The target was a DUF1840 domain-containing protein from Thiotrichaceae, and the sequence used may represent a single domain of it. The binder was a 76-residue minibinder.

Target sequence: MMIRFESKTGSTVTMFEKDAEAMLRMMDQSGVIPSAIRGEDIGSALTSLQSHLGTESAAVTEDGSNGEEDDAVDLPTRAYPLIQLLESAAANNESVMWDYNHSPL

Starting binder sequence: SRLLSRQRITIEKDGRRIILDVEIWQLKKNGFNVAYIDVETGRRDQMPLFVKTRGKSDKQIAQAVIKEFKFILINN

Co-folded model of the target and the binder:
Amino acid sequence: MMIRFESKTGSTVTMFEKDAEAMLRMMDQSGVIPSAIRGEDIGSALTSLQSHLGTESAAVTEDGSNGEEDDAVDLPTRAYPLIQLLESAAANNESVMWDYNHSPL
Amino acid sequence: SRLLSRQRITIEKDGRRIILDVEIWQLKKNGFNVAYIDVETGRRDQMPLFVKTRGKSDKQIAQAVIKEFKFILINN
Repeated sequence: MMIRFESKTGSTVTMFEKDAEAMLRMMDQSGVIPSAIRGEDIGSALTSLQSHLGTESAAVTEDGSNGEEDDAVDLPTRAYPLIQLLESAAANNESVMWDYNHSPL
Repeated sequence: SRLLSRQRITIEKDGRRIILDVEIWQLKKNGFNVAYIDVETGRRDQMPLFVKTRGKSDKQIAQAVIKEFKFILINN
């Protein structure tokens, strides 16, 4: 099951439900889907998301994966398009919504 | 980040033939973002992906990213 995040101006990011749920938790949002965040509230959600990504990344990088397998280090990378969507929406004071993407095609 | 590939692909799912214009952006060694447009509808989306790149050329990496991207779209 895939989740689509969409800004009012039509920017979208689609990811696996498990990843979207993790991002929403790190944004201090409820696990409710569909839902939305107002543009004025995005700044605090971004701060929370980036703080959690920093903590998660630091904790996992010590597991001794020999630096070649980057699953834990890739969390910020997987979040990157969502972070950019959220940053743009915050700058324009636009809401962002998320819903199931039942037809990603 | 860098633009790795820009191409048009065709996906067949549930008896439908869907044509996408895609851009593959490499964000890190194994981290990618696929930005795509449905040619028929003009609908746009982005999908972050993880693909192992060790030992692959840029062409082989783009092929692997497209394969994973198609797999995800077909099975979801």

The site on the target spanned strand residues, including Met2, Arg4 and the stretch from Thr12 to Phe16, a helical face running from Asp74 to Gln84, and loops that included Pro104 and Leu105 at the end of the chain. In the starting design, the binder's fourth strand paired with the target backbone at Thr12 and Thr14. All structures and outcomes described here were computed, so they are plausible predictions that no experiment has checked. Each mutant was compared with the template, the best design up to that point.

## K52E in a loop

The K52E mutant scored about level with the starting design, which remained the template. The binder's Lys52 had only grazed the target's Glu69, and glutamate found no stable partner. Tolerance of a charge reversal beside an acidic residue suggested that this position contributed little.

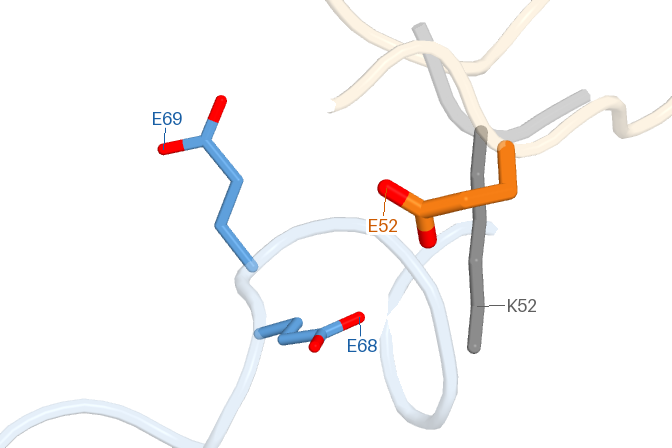
K52E near the target's Glu68 and Glu69, with the old side chain in gray, the new one in orange and target residues in blue. The close-ups each come from a single predicted structure, whose polar contacts are dashed; a bond that most other predictions lack is treated as absent in the text.

## F50M in the fourth strand

F50M was expected to help, and it was carried forward. Phe50 had rested against the target's Asp74, whereas methionine reached both Asp74 and Arg78. A flexible side chain probably fitted between these charged helical residues more easily than a rigid aromatic ring.

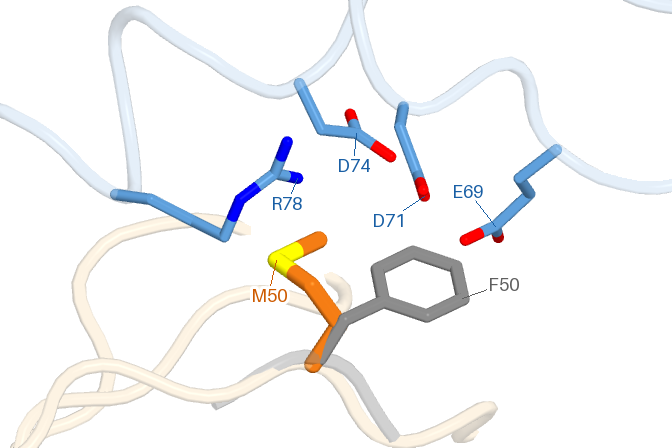
F50M with the target's Glu69, Asp71, Asp74 and Arg78.

## D45H in the fourth strand

The D45H mutant scored far above the template and replaced it. Asp45 had hydrogen-bonded to the target's Thr12 and Thr14 and to the backbone of Val13 and Thr14. Histidine kept only the bond to Thr12 but also lay against the target's Leu105.

That leucine exchanged the binder's Ile11 and Lys13 for Leu20 and Tyr36 as neighbours. The binder's Arg43 gained a salt bridge with the target's Glu6, while Arg44 lost a backbone hydrogen bond to Thr12. A ring able to both hydrogen-bond and cover a nonpolar group may have helped seat the target's tail.

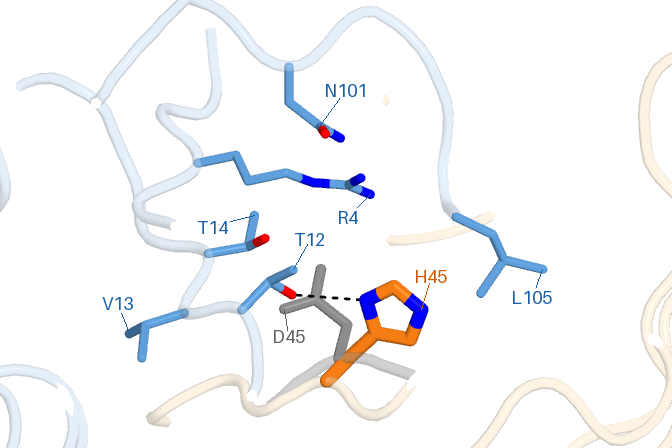
D45H with the target's Arg4, Thr12, Val13, Thr14 and Leu105.

## D38N in the third strand

D38N was expected to hurt badly and was discarded. Asp38 had lain against the target's Leu105, which asparagine scarcely reached. The binder's Tyr36 left Leu105 for a hydrogen bond to the backbone of Pro104, and Leu73 met Leu105 instead. Because the two side chains are similar in size, the carboxylate may have been needed to organise this surface.

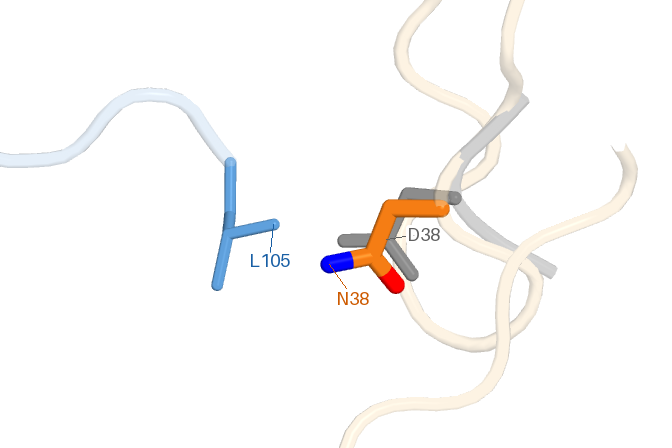
D38N beside the target's Leu105.

## K28S in a loop

Scoring above the template, the K28S mutant became the new one. Lys28 had leaned on the target's Thr77, while serine only brushed Asp74 and Thr77. The contacts did not explain the gain, although a long, charged side chain may have been awkward to accommodate against this helix.

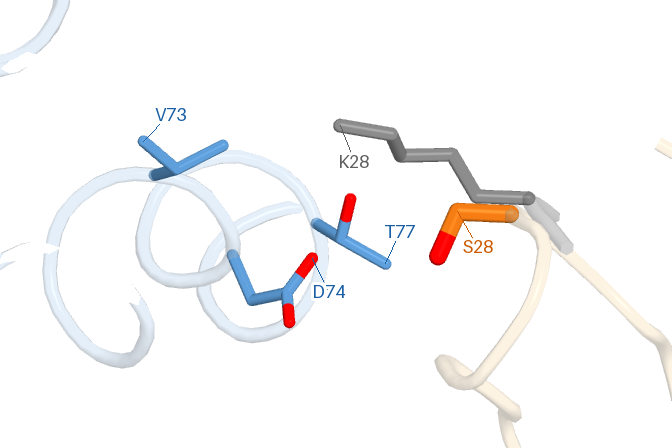
K28S with the target's Val73, Asp74 and Thr77.

## L73W in the helix

The L73W mutant fell far below the template. The binder's Leu73 had been in marginal contact with the target's Pro104, and tryptophan pressed against both Pro104 and Leu105. However, the binder's Lys13 lost Pro104, and Arg44 lost its hydrogen bond to the backbone of the target's Thr9. New hydrogen bonds from Tyr36 and Gln46 to the target did not compensate. The added contact seemed to come at the expense of the existing arrangement around the tail.

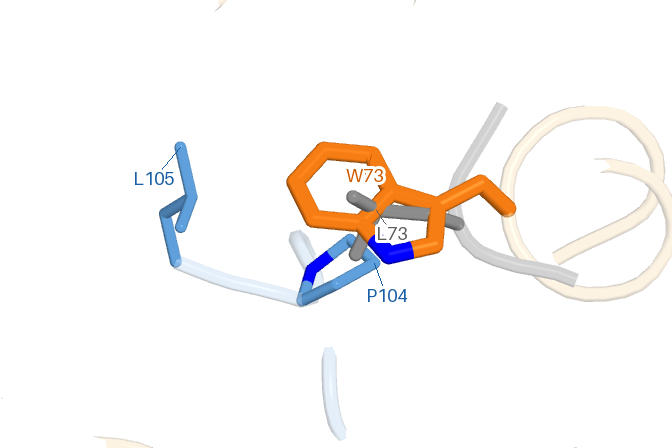
L73W with the target's Pro104 and Leu105.

## N33S in the third strand

N33S was expected to hurt and was not kept. Asn33 had sat against Pro81 in the target helix, but the shorter serine hardly reached it. The binder's Gln46 also lost contact with the target's Ser11. Asparagine's extra length was probably what allowed it to cover the proline ring.

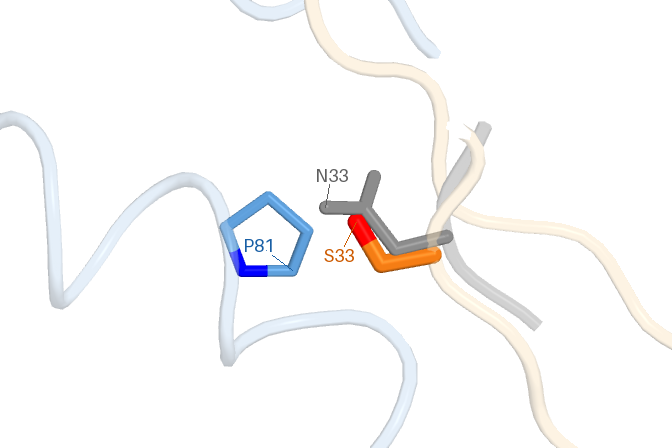
N33S beside the target's Pro81.

## I72F in the helix

With I72F, the design scored below the template. Isoleucine and phenylalanine both contacted the target's Met2 and Phe16. The binder's Asn76, however, shifted from Met2 to Ser103, and Arg44 lost its hydrogen bond to the Thr9 backbone. The larger ring found no new partner and may have crowded a hydrophobic patch that isoleucine already filled.

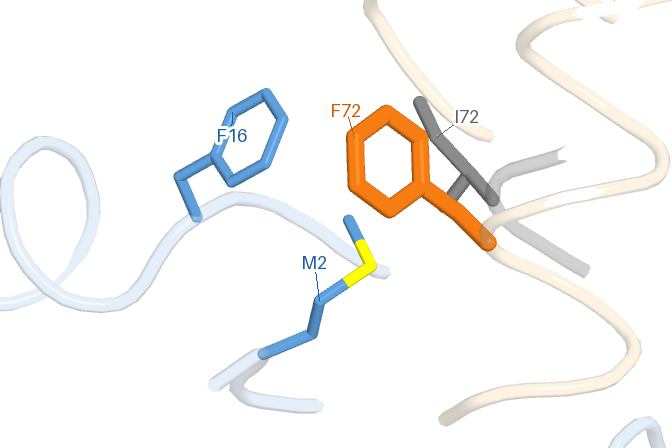
I72F with the target's Met2 and Phe16.

## L73E in the helix

The L73E mutant also scored below the template. Where leucine had just reached the target's Pro104, glutamate lay against Leu105. The binder's Arg43 moved away from the like-charged Arg4 of the target, but Lys13 lost Pro104, as it had with tryptophan. Both replacements thus appeared to disturb the tail, and glutamate additionally put a charge beside a nonpolar side chain.

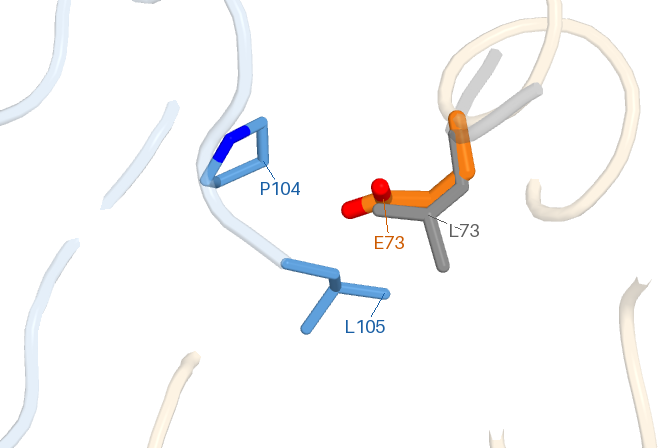
L73E with the target's Pro104 and Leu105.

## H45K in the fourth strand

H45K was expected to hurt severely. His45 had bridged the target's Thr12 and Leu105, but with lysine the complex could not be modelled reliably, so no new contacts could be assigned. Since aspartate had also been inferior, this position seemed to favor histidine's compact, polar ring over a fully charged group of either sign.

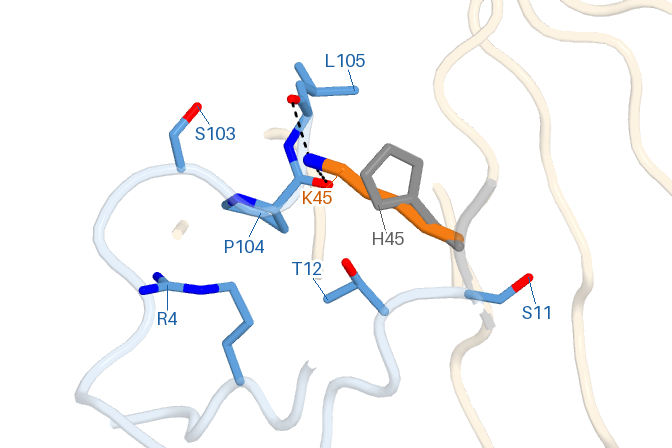
H45K with the target's Arg4, Ser11, Thr12, Pro104 and Leu105.

## Y36E in the third strand

The Y36E mutant scored well below the template. Tyr36 had supported the target's Leu105, whereas glutamate made no lasting contact. The binder's Leu20 also lost Leu105, and Arg44 lost Thr9 and Ser11, although Arg43, Gln46 and Met47 gained contacts in and beside the target strand. Replacing an aromatic face with a charge probably removed one wall of the leucine's pocket.

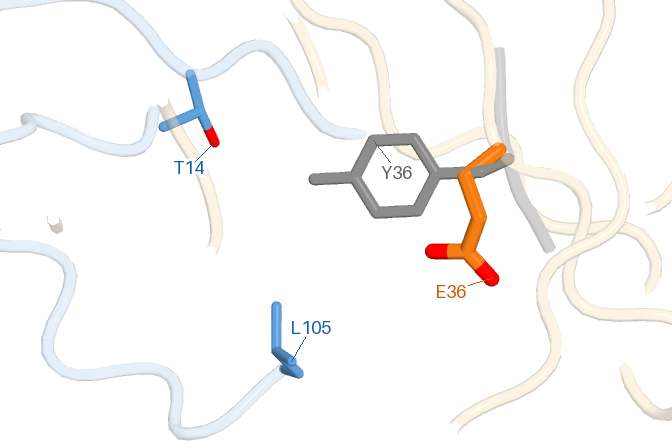
Y36E with the target's Thr14 and Leu105.

## L20I in the second strand

L20I was expected to make little difference, and the template was retained. Both isomers contacted the target's Leu105, and a new hydrogen bond from the binder's Arg44 to the target's Ser11 brought no clear benefit. Hydrophobic character and size seemed to matter more here than branching.

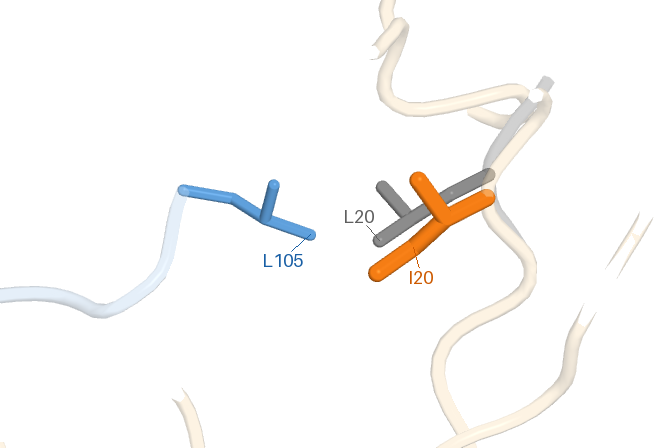
L20I beside the target's Leu105.

## L27E in a loop

A large drop below the template followed L27E. Leu27 had covered Thr77 and Tyr80 on the target helix, and glutamate kept only Thr77. A new contact between the binder's Met47 and the target's Thr14 did not offset this. The tyrosine ring probably needed a nonpolar partner, which a carboxylate could not supply.

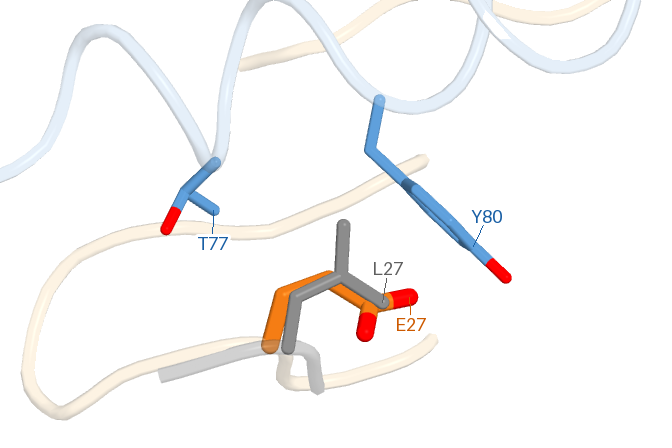
L27E with the target's Thr77 and Tyr80.

## M50N in the fourth strand

The M50N mutant scored on a par with the template and was not adopted. Methionine had lain against the target's Asp74 and Arg78, while asparagine hydrogen-bonded to both and stayed close against Asp74. Either chemistry apparently served, and what distinguished both from the original phenylalanine was that they also engaged Arg78.

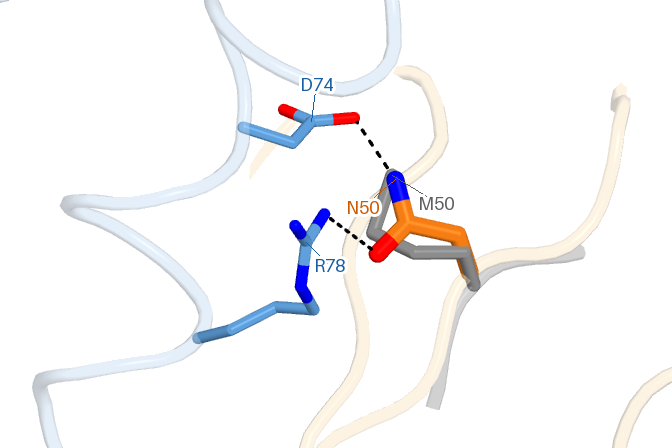
M50N with the target's Asp74 and Arg78.

## D38Y in the third strand

D38Y was expected to hurt considerably. Tyrosine kept the aspartate's contact with the target's Leu105 and added a hydrogen bond to the Pro104 backbone. Yet the binder's Leu20 and Tyr36 both lost Leu105, and Lys13 moved from Pro104 to Leu105. As with asparagine, removing the aspartate separated Tyr36 from the leucine, which supported the idea that Asp38 held this pocket in shape.

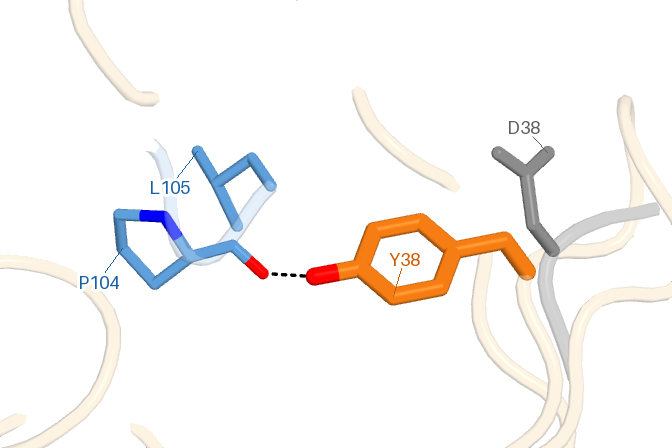
D38Y with the target's Pro104 and Leu105.

## R44K in the fourth strand

R44K left the score essentially unchanged, and the template stood. Lysine preserved the arginine's contact with the target's Ser11 and its backbone pairing with Thr12, but lost the hydrogen bond to the Thr9 backbone. That bond therefore looked dispensable, and its loss in other mutants was unlikely to explain their decline.

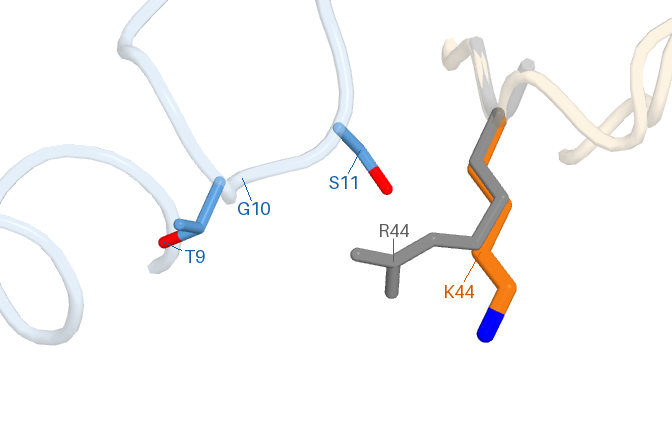
R44K with the target's Thr9, Gly10 and Ser11.

## G31Y in the third strand

The G31Y mutant scored below the template. Gly31 had made only glancing contact with the target's Thr77, whereas tyrosine spread over Val73, Thr77 and Arg78. Despite further new contacts from the binder's Leu27, Tyr36 and Gln46, Pro48 lost the target's Met15 and Arg78, and Gln46 lost Pro81. The ring may have acted as a wedge, lifting the fourth strand from the target helix.

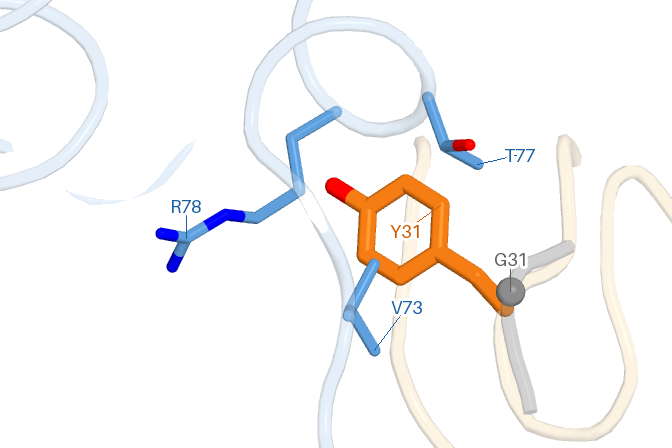
G31Y with the target's Val73, Thr77 and Arg78.

## P48Y in the fourth strand

P48Y was expected to hurt greatly. Pro48 had nestled among the target's Met15, Arg78 and Pro81, where strand and helix meet. Tyrosine contacted Thr77 and Arg78 and hydrogen-bonded to Asp74 and Thr77, but gave up Met15 and Pro81, while the binder's Met50 lost Arg78. The recess probably suited a compact ring and could not take an extended one.

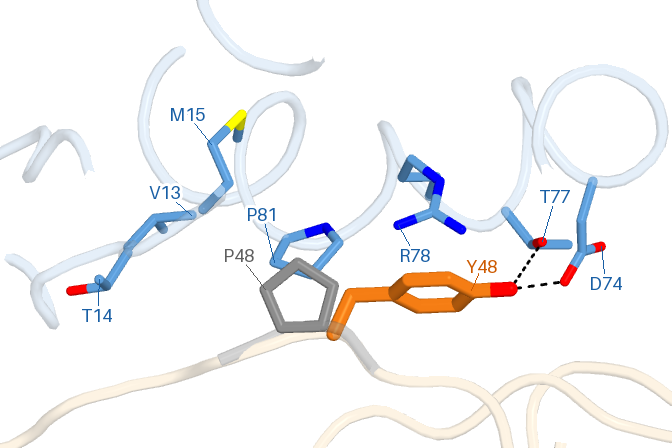
P48Y with the target's Met15, Asp74, Thr77, Arg78 and Pro81.

## The resulting design

The best design was K28S/D45H/F50M, which scored far above the starting binder and had a confidently predicted interface.

Final binder sequence: SRLLSRQRITIEKDGRRIILDVEIWQLSKNGFNVAYIDVETGRRHQMPLMVKTRGKSDKQIAQAVIKEFKFILINN

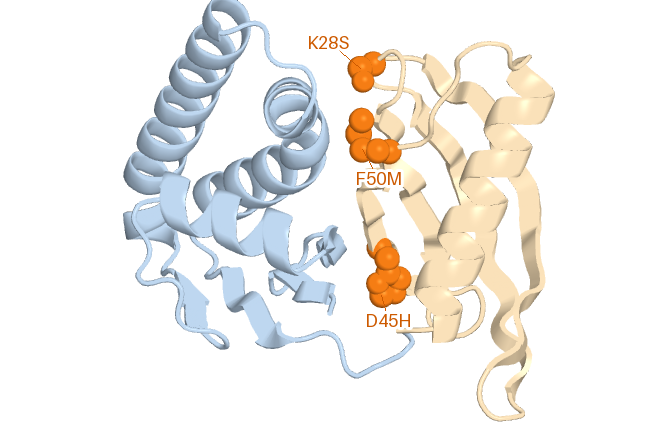
The whole final complex, with the target in pale blue, the binder in pale orange and the side chains that differ from the start as orange spheres.

## What the target wants from a binder

The predictions favored a binder that paired its fourth strand with the target's Thr12 and Thr14 through the backbone of positions 44 and 46, and that enclosed the target's Leu105. That enclosure was best served by histidine at binder position 45, tyrosine at 36, aspartate at 38 and leucine or isoleucine at 20. Either arginine or lysine suited position 44.

Against the target helix, the predictions favored leucine at binder position 27 for Tyr80, asparagine at 33 for Pro81, proline at 48 for the recess by Met15, and methionine or asparagine at 50 for Asp74 and Arg78. Serine was preferred to lysine at 28, and glycine to tyrosine at 31. In the binder's own helix, isoleucine at 72 suited the target's Met2 and Phe16, and leucine at 73 was best left in place.

The changes to avoid were glutamate at binder positions 27, 36 and 73, lysine at 45, loss of Asp38, shortening of Asn33, and large aromatic rings at 31, 38, 48, 72 and 73. Those rings often made new contacts, but the predictions favored side chains that left their neighbours' fit intact.